# Shaping an antibody interface against a bacterial helix-turn-helix protein

The starting design was an antibody Fv that sat with its VH loops against a bacterial HTH cro/C1-type domain-containing protein. It covered the target's N-terminal loop, the helix that follows, and a helical stretch much further along the chain.

Target sequence: MKTTFGEYIRLLRNKNELTLTQLAAKLDLDSANLSKIENGKRDFDEKRLPKLAKIFKLNLTELRNEYVTDQIGKHIYETNCTKQLLQVAEEKAEYRRKLNKTLQA

Starting design: VH: QVHLVQSGAEVKEPGSSVTVSCKASGGSLYEYTISWVRQAPGQGLEWMGGISLLRDKRTSAQRFQGRVTFTADESTTTVYMDLSSLRSDDTAVYYCARAKLKFAFALKDESEEDRYSWGQGTLVTVSS VL: EIVMTQSPATLSLSSGERATLSCRASRSVGSDLAWYQQKPGQAPRLLIYDASNRATGFSARFAGSGSGTEFTLTISSLQSEDSAIYYCQQYVDGLLLTFGQGTKVEIK

Predicted starting complex, target first:
């Protein structure tokens, strides 16, 4: 079954027997803000991923991949992005990679 | 591995209520959804509803709305199904079953054997 | 609600024959499909998960395939112990489940 990044945070919190208030304090958030993040009502700040990984002793690269795929999925849903449009988006991403190589040369 | 152990068989009168318990062991209730499925004699499998602690969500099949309630006790890792206003056609074996929640790149939750597991079943007989 | 439709209702075959069971979903379920085997007087037993992955304890004679709305369970060489009712079941969101009505497999 597929999940959201907020649901992943909530799973980590409950498995480690942390209250909403306890985890929010560790992340420098208030508990209402963390509650909205867990419920998918607010985005988790990417800048806090290293701290989240440290709290739960996670691999940061894997955690960042989980976060990024959820953010992409959310945007696809919110925009009603079609499969055809996703193909164009990948082509634009490849063009940006080529531009970056040219600028570095 | 999560093992699901259900409460024992019950004989009930029409109009009464029954509560079937489903105790999970060997895992976290937050990693799974718990669903309830019944099977009347000689009939197919009928989903009744279920509970997700992670999503704080309870849902039931439309035909049972108003009659079925799902609850959980985290301290005992037990999920309960309460069915009220029993009728003779509620005679069935009642199963709890679990399904694992998946996370794409947080890779330690892989277990094909935990995809779905079922309790042993609870026979509820509603006398006529 | 996602309706699961199985065909045929009954499949009567000789030992050693290939059995093909079909399951159709009213909307796409991706690969979130399971098959169960149920013998008389027993609880259902998970046979296939994620459309094509065989559960532990089942022979390689059992194979699941398909995605989206069309799924197939194949038993490559039917044995007497394979006589059972087979159910397909979707789990797209993991909480709202639906089952097909079952296919009974018999040995002539």
């Amino acid at each position: 079954m597929k999940t959201t990044f907020g649901e992943y945070i909530r799973l980590l919190r409950n498995k480690n027997e942390l209250t909403l208030t306890q985890l929010a304090a560790k992340l420098d958030l208030d508990s209402a803000n963390l509650s909205k993040i867990e419920n998918g009502k607010r985005d988790f700040d990417e800048k806090r991923l290293p701290k989240l990984a440290k709290i739960f002793k996670l691999n940061l690269t894997e955690l960042r991949n989980e976060y990024v795929t959820d953010q992409i999925g959310k945007h696809i849903y919110e925009t009603n992005c079609t499969k055809q449009l996703l193909q164009v988006a990948e082509e634009k991403a490849e063009y940006r990679r080529k531009l970056n190589k040219t600028l570095q040369a | 591995q999560v093992h699901l152990v259900q409460s024992g068989a019950e004989v009930k009168e029409p109009g009464s209520s029954v509560t079937v318990s489903c105790k999970a062991s060997g895992g976290s209730l937050y990693e799974y959804t718990i669903s309830w499925v019944r099977q009347a004699p000689g009939q197919g499998l009928e989903w009744m509803g279920g509970i997700s602690l992670l999503r704080d969500k309870r849902t039931s099949a439309q035909r049972f709305q108003g009659r079925v309630t799902f609850t959980a006790d985290e301290s005992t890792t037990t999920v309960y199904m309460d069915l009220s206003s029993l009728r003779s056609d509620d005679t069935a074996v009642y199963y709890c079953a679990r399904a694992k929640l998946k996370f794409a790149f947080a890779l330690k939750d892989e277990s094909e054997e935990d995809r779905y597991s079922w309790g042993q079943g609870t026979l509820v007989t509603v006398s006529s | 609600e996602i309706v699961m439709t199985q065909s045929p209702a009954t499949l009567s075959l000789s030992s050693g024959e290939r059995a093909t069971l079909s399951c159709r979903a009213s909307r796409s379920v991706g690969s979130d499909l399971a098959w169960y085997q149920q013998k008389p007087g027993q609880a259902p037993r998970l046979l296939i998960y994620d459309a094509s992955n065989r559960a532990t304890g089942f022979s390689a004679r059992f194979a699941g395939s398909g995605s989206g709305t069309e799924f197939t369970l194949t038993i490559s060489s039917l044995q007497s112990e394979d006589s059972a009712i087979y159910y397909c079941q979707q789990y797209v969101d993991g909480l709202l489940l639906t089952f097909g009505q079952g296919t009974k497999v018999e040995i002539k």

Residues are numbered sequentially along each chain, without an antibody numbering scheme. All structures and binding effects described here came from computation, and none was measured.

In CDR-H1, VH Tyr30 rested against target Asn14, while VH Glu31 lay on target Leu11 and formed a salt bridge with Lys15. In CDR-H2, VH Leu54 covered target Glu7, Arg10 and Leu11, and VH Arg55 paired with Glu7.

CDR-H3 spanned the site. VH Leu101 and Lys102 met target Met1 and Thr3, and VH Phe103 nestled against target Thr3, Tyr8 and Leu11. VH Phe105 lay along target Asn65, Glu66 and Thr69, and the backbone of VH residues 104 to 106 hydrogen-bonded to Glu66.

## CDR-H3 across the site

Trial 1 combined VH Leu101→Ile with VH Leu107→Glu, and predicted binding was improved. Leu107 had made no steady contact, whereas the glutamate lay against target Tyr8 and formed a salt bridge with target Lys15. Ile101 kept the contact with target Thr3 but let go of Met1. VH Thr33 also left Met1, and VH Lys102 lost its backbone hydrogen bond to Thr3. The new charge pair was a plausible source of the gain, although the two changes were not tested separately. Both were carried into the running best.

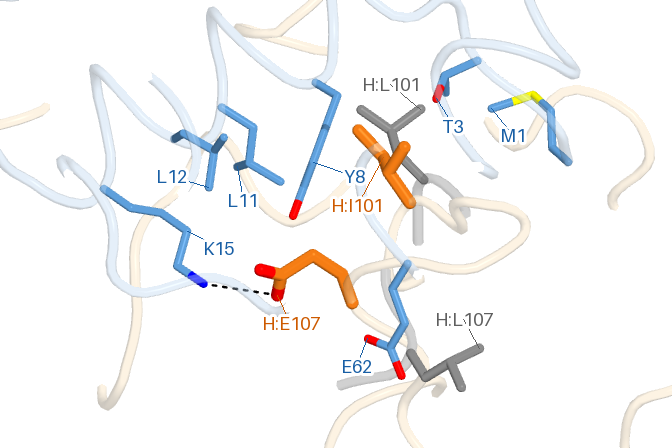
VH Leu101→Ile and Leu107→Glu, with old side chains in gray, new ones in orange, and target residues including Met1, Thr3, Tyr8 and Lys15 in blue. Here and below, any dashes link polar atoms that lie close in one sampled model; the text counts only contacts that most of the models share.

In trial 2, VH Ile101→Phe and VH Phe105→Leu gave a much poorer predicted binder. Ile101 had touched target Thr3, and Phe105 had covered target Asn65 and Thr69. The variant could not be placed reliably on the target, so its contacts were unknown. A ring may have been too bulky at 101, or leucine may have offered too little surface at 105.

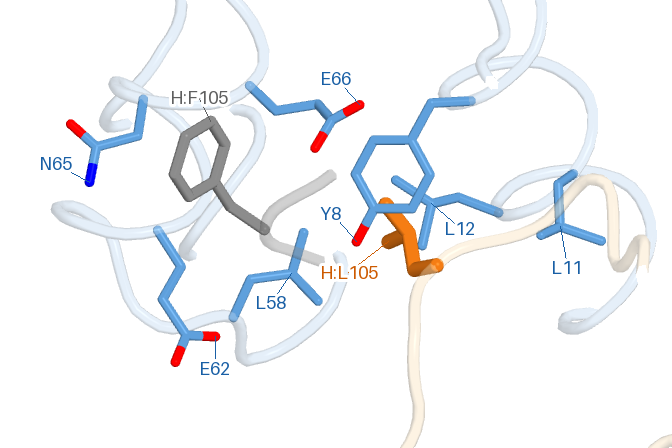
VH Phe105→Leu, laid onto the earlier design's pose near target Glu62, Asn65 and Glu66.

Trial 3 made the single change VH Ala106→Glu, which reduced predicted binding. The alanine had sat against target Tyr8, with its backbone bonded to Glu66. No dependable pose emerged for the variant, but a longer, negatively charged side chain probably fitted badly so close to a target carboxylate.

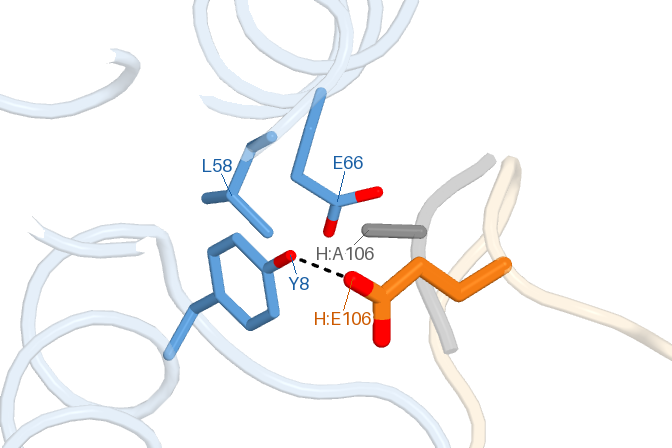
VH Ala106→Glu with target Tyr8, Leu58 and Glu66.

Trial 4 paired VH Phe103→Tyr with VH Ala106→Asp, and predicted binding was greatly reduced. In the running best, Phe103 was surrounded by target Thr3, Tyr8, Leu11 and Glu66. Where the new side chains sat was uncertain. Both changes added polar groups, which are costly to remove from water unless they find partners, and aspartate again put an acid near Glu66. Either could have been responsible.

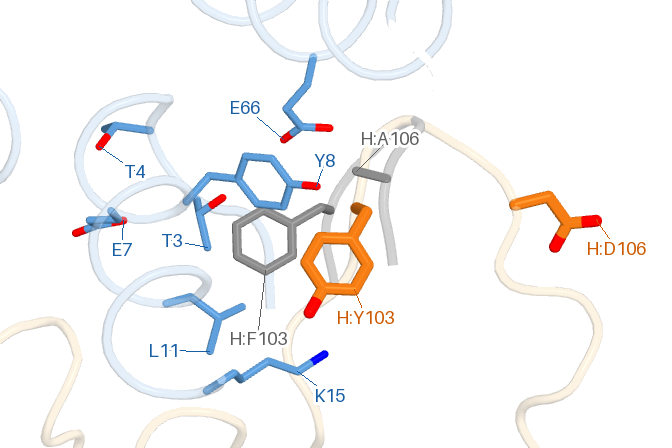
VH Phe103→Tyr and Ala106→Asp with target Thr3, Tyr8, Leu11 and Glu66.

## Around target Lys15

With VH Glu31→Tyr, trial 5 produced a far poorer predicted binder. In the running best, Glu31 lay against target Leu11 and Lys15, though without the salt bridge of the starting design. The variant had no trustworthy pose. Tyrosine may have crowded the helix, and it removed a negative charge from beside the lysine.

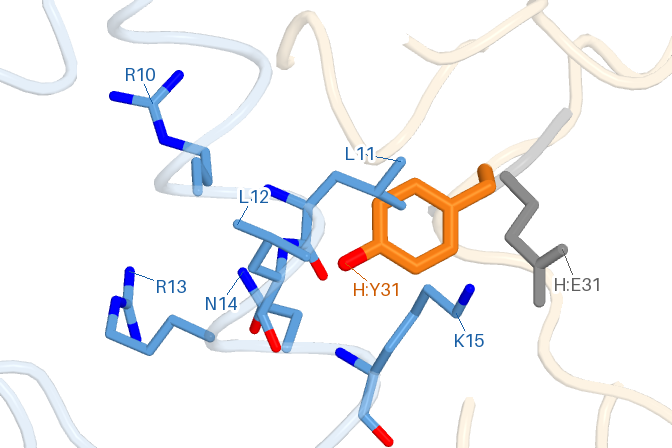
VH Glu31→Tyr, overlaid on the earlier design's pose beside target Leu11, Asn14 and Lys15.

Trial 6 introduced VH Ala104→Ser along with the reversion VH Glu107→Leu, and predicted binding was reduced. Ala104 had touched target Lys2 and bonded through its backbone to Glu66, while Glu107 had engaged target Tyr8 and Lys15. The new arrangement was unclear, but leucine cannot form a salt bridge. That fitted a useful role for Glu107, although the serine may also have contributed.

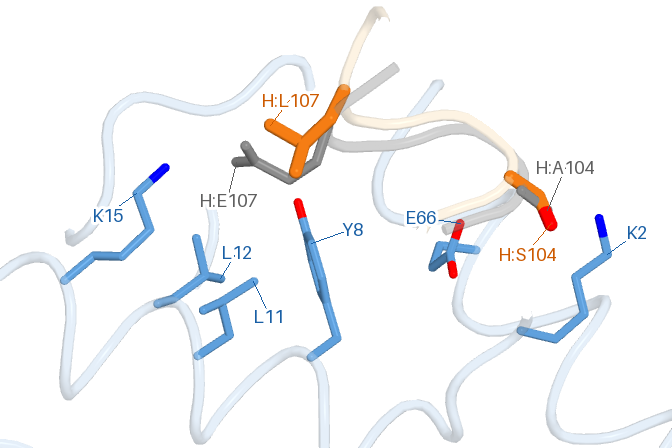
VH Glu107→Leu and Ala104→Ser with target Lys2, Tyr8, Lys15 and Glu66.

Trial 7 changed both chains, with VH Ser28→Leu and VL Asp32→Thr, and the result was a much poorer predicted binder. VH Ser28 had only grazed target Lys15, and VL Asp32 had only brushed target Met1. Such faint contacts did not explain so large a loss, and the variant gave no reliable structure to inspect.

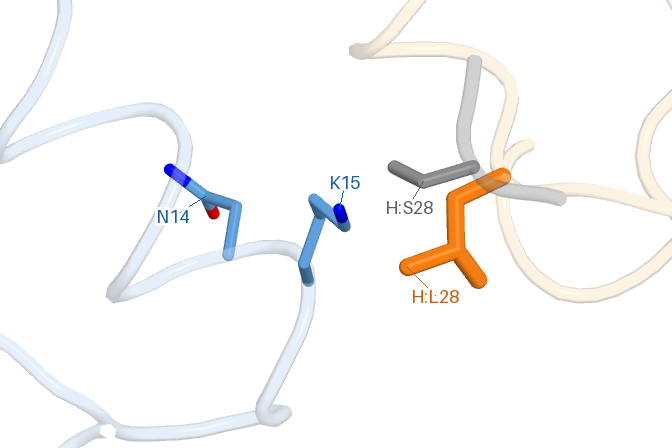
VH Ser28→Leu, laid onto the earlier design's pose next to target Asn14 and Lys15.

In trial 8, VH Glu31→Arg sharply reduced predicted binding. The change reversed the charge of a residue lying against target Leu11 and Lys15, so repulsion from the lysine was plausible, though the variant's placement was unresolved. Repulsion could not account for the neutral tyrosine of trial 5, however. What the two replacements shared was greater bulk and the loss of the acid.

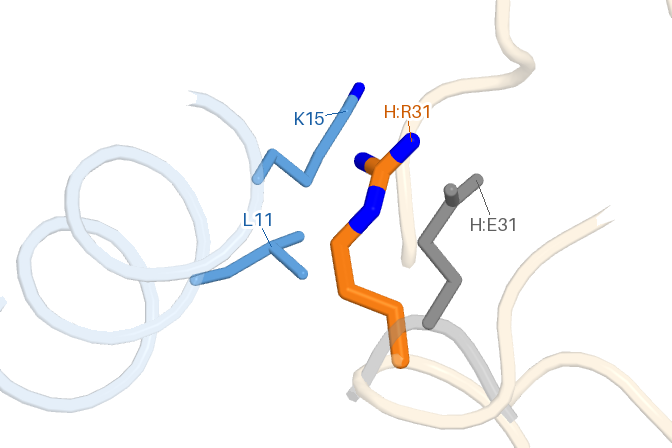
VH Glu31→Arg, superimposed on the earlier design's pose with target Leu11 and Lys15.

## Along the helix bearing target Glu66

Trial 9 tested VH Phe105→Arg and yielded a far poorer predicted binder. The phenylalanine had rested on target Asn65 and Thr69, with its backbone bonded to Glu66. No convincing pose was found with arginine. A positive charge might seem suited to this acidic stretch, but a flexible, charged side chain apparently could not stand in for the flat ring.

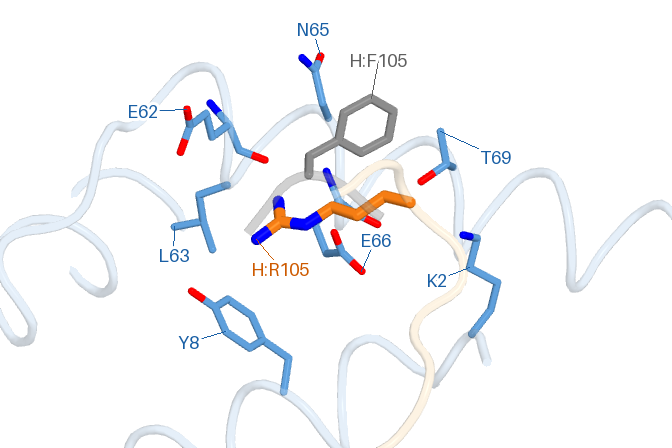
VH Phe105→Arg, laid onto the earlier design's pose beside target Glu62, Asn65, Glu66 and Thr69.

Trial 10 made the change VH Ala106→Val, and predicted binding was improved. Valine kept the contact with target Tyr8 and also packed against Glu62 and Glu66, although the backbone hydrogen bond from this position to Glu66 was no longer seen. Next door, VH Glu107 gained a hydrogen bond to Tyr8. Set beside the glutamate and aspartate variants, this suggested room for a little more bulk, with a compact nonpolar group favored over an acid. Val106 joined the running best.

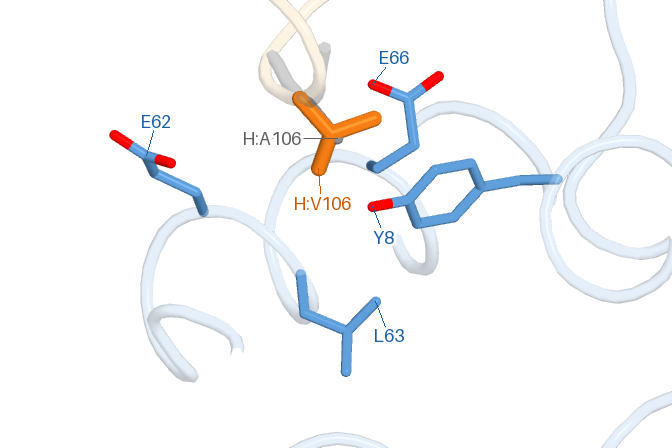
VH Ala106→Val with target Tyr8, Glu62, Leu63 and Glu66.

## CDR-H2 and its neighbors

In trial 11, VH Ser52→Leu gave a better predicted binder. Serine had had no consistent contact with the target, and leucine just reached Met1. Elsewhere, the salt bridge between VH Glu31 and target Lys15 returned. A nonpolar side chain suits a methionine neighbor, but the touch was so light that some of the benefit may have been indirect. Leu52 was kept.

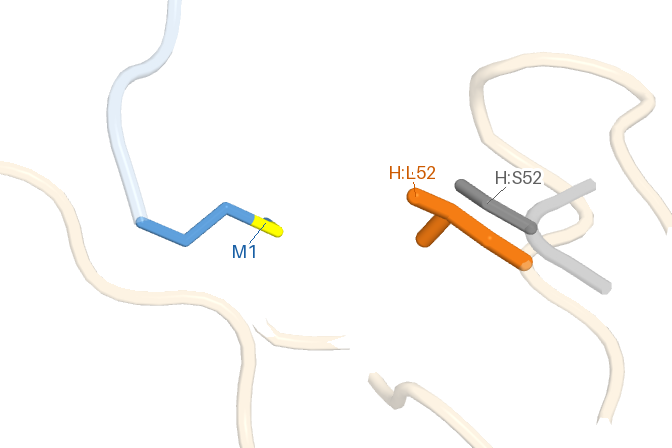
VH Ser52→Leu with target Met1.

Trial 12 combined VH Tyr30→Thr and VH Phe105→Ser, which greatly reduced predicted binding. Tyr30 had leaned on target Asn14, and Phe105 on target Asn65, Glu66 and Thr69. The variant's position on the target was uncertain. Trading two rings for small polar groups probably removed packing surface, but the loss could not be divided between them.

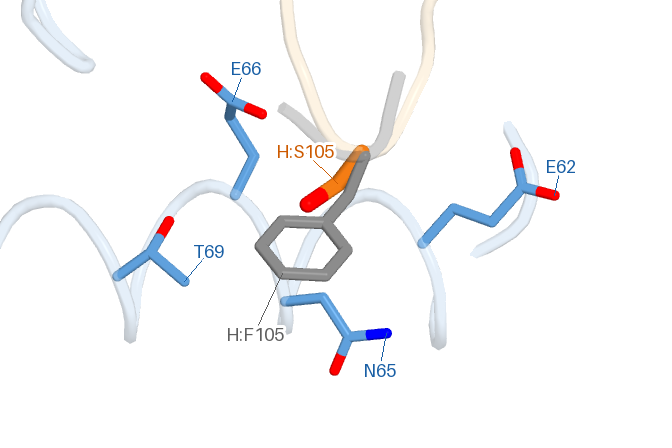
VH Phe105→Ser with target Glu62, Asn65, Glu66 and Thr69.

Trial 13 combined VH Tyr30→Trp and VH Asp56→Gly, giving a better predicted binder. Tryptophan held on to target Asn14 and extended to Arg10, whose long side chain can lie against a broad ring. Position 56 made no steady contact before or after. The added packing was the visible difference, but glycine could also have helped by altering the loop's shape or charge. Both changes entered the running best.

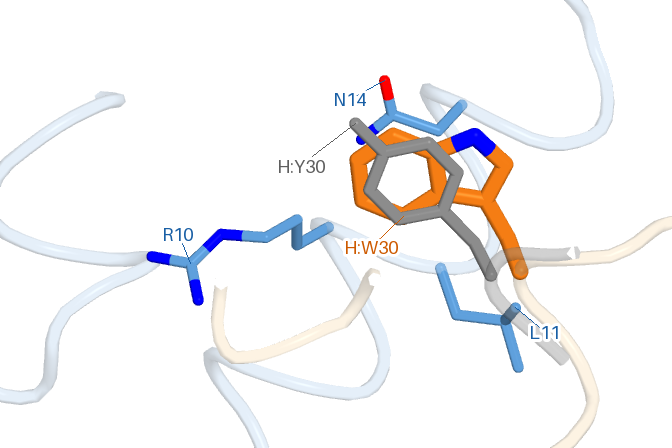
VH Tyr30→Trp with target Arg10, Leu11 and Asn14.

## The patch at target Tyr8 and Leu11

In trial 14, VH Leu54→Thr and VH Phe103→Tyr left predicted binding much reduced. Thr54 kept the backbone hydrogen bond to target Arg10 and the contact with Leu11, but no longer packed against Glu7 or Arg10. Tyr103 retained target Tyr8 and Glu66 while losing Thr3, Glu7 and Leu11. The losses spread further: VH Glu31 came off Leu11, VH Arg55 came off Met1, and VH Lys102 lost its backbone bond to Thr3, which had re-formed in the running best. Both changes made nonpolar contact residues more polar, and together they seemed to loosen the center of the interface.

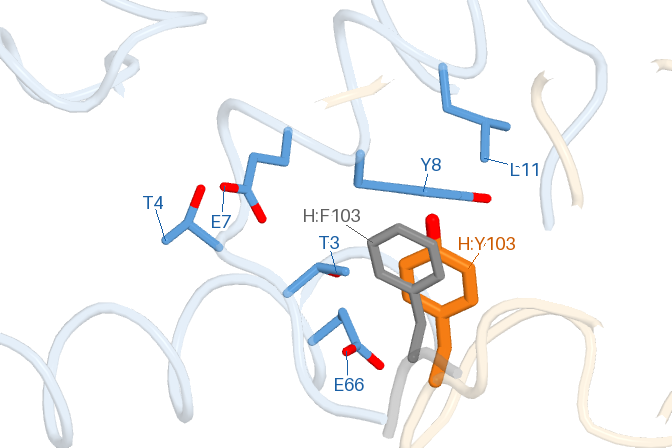
VH Phe103→Tyr with target Thr3, Glu7, Tyr8, Leu11 and Glu66.

Trial 15 paired the reversion VH Ile101→Leu with VH Phe103→Leu, and the variant was a far poorer predicted binder. Leu101 touched target Met1 and Thr3, where Ile101 by then touched only Met1, and VH Lys102 traded its backbone bond to Thr3 for one to the Met1 backbone. Leu103 kept target Tyr8 and Glu66 but lost Thr3, Glu7 and Leu11. VH Trp30 also slipped off Arg10, and VH Glu107 lost its hydrogen bond to Tyr8. Leucine and tyrosine shed the same contacts at 103, suggesting that phenylalanine's exact shape mattered, although that position was never changed alone.

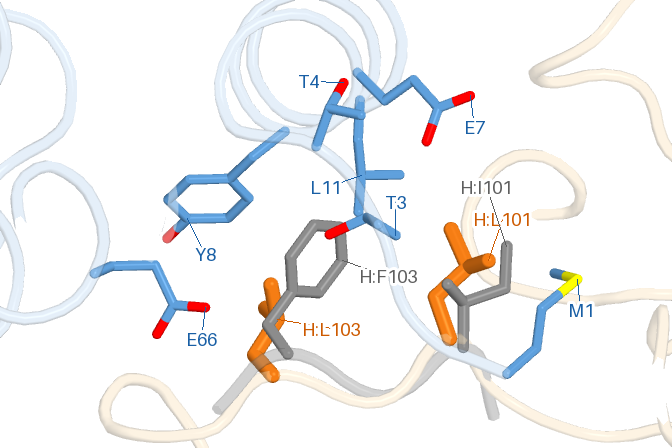
VH Phe103→Leu and Ile101→Leu with target Met1, Thr3, Glu7, Tyr8, Leu11 and Glu66.

## The whole interface

The best design overall came from trial 13 and was a far better predicted binder than the start, with a confidently modelled interface. It carried Tyr30→Trp, Ser52→Leu, Asp56→Gly, Leu101→Ile, Ala106→Val and Leu107→Glu, all in VH. The unchanged VL contributed a backbone hydrogen bond from its Val92 to target Met1.

Best design: VH: QVHLVQSGAEVKEPGSSVTVSCKASGGSLWEYTISWVRQAPGQGLEWMGGILLLRGKRTSAQRFQGRVTFTADESTTTVYMDLSSLRSDDTAVYYCARAKIKFAFVEKDESEEDRYSWGQGTLVTVSS VL: EIVMTQSPATLSLSSGERATLSCRASRSVGSDLAWYQQKPGQAPRLLIYDASNRATGFSARFAGSGSGTEFTLTISSLQSEDSAIYYCQQYVDGLLLTFGQGTKVEIK

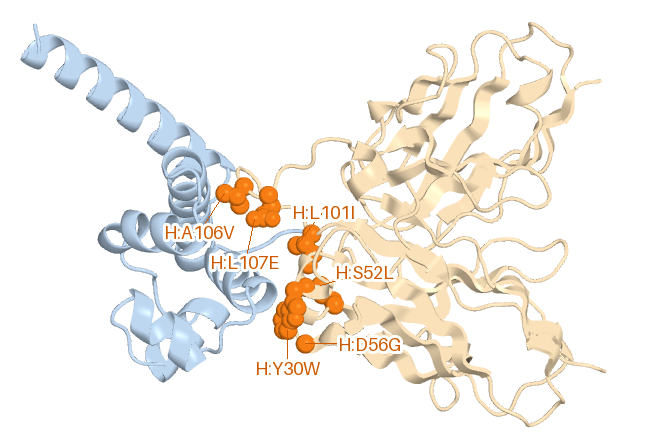
The whole final complex, with the target in pale blue, the binder in pale orange, and side chains that differ from the start as orange spheres.

The predictions favored a binder built around CDR-H3, with phenylalanine at VH 103 against target Tyr8 and Leu11, another at VH 105 along target Asn65 and Thr69, and backbone hydrogen bonds to target Glu66. They favored a compact nonpolar residue such as valine at VH 106, and glutamates at VH 31 and 107 facing target Lys15. Around that center, the preferred design had leucine at VH 54 on the early helix, arginine at VH 55 paired with target Glu7, a broad ring at VH 30 over target Arg10 and Asn14, and aliphatic side chains at VH 52 and 101 beside target Met1.

The clearest things to avoid, judging from the predictions for single changes, were a bulky non-acidic residue at VH 31, arginine in place of the ring at VH 105, and glutamate at VH 106. Paired changes also argued, less directly, against replacing VH Phe103 or putting small polar side chains at VH 30, 54 or 105.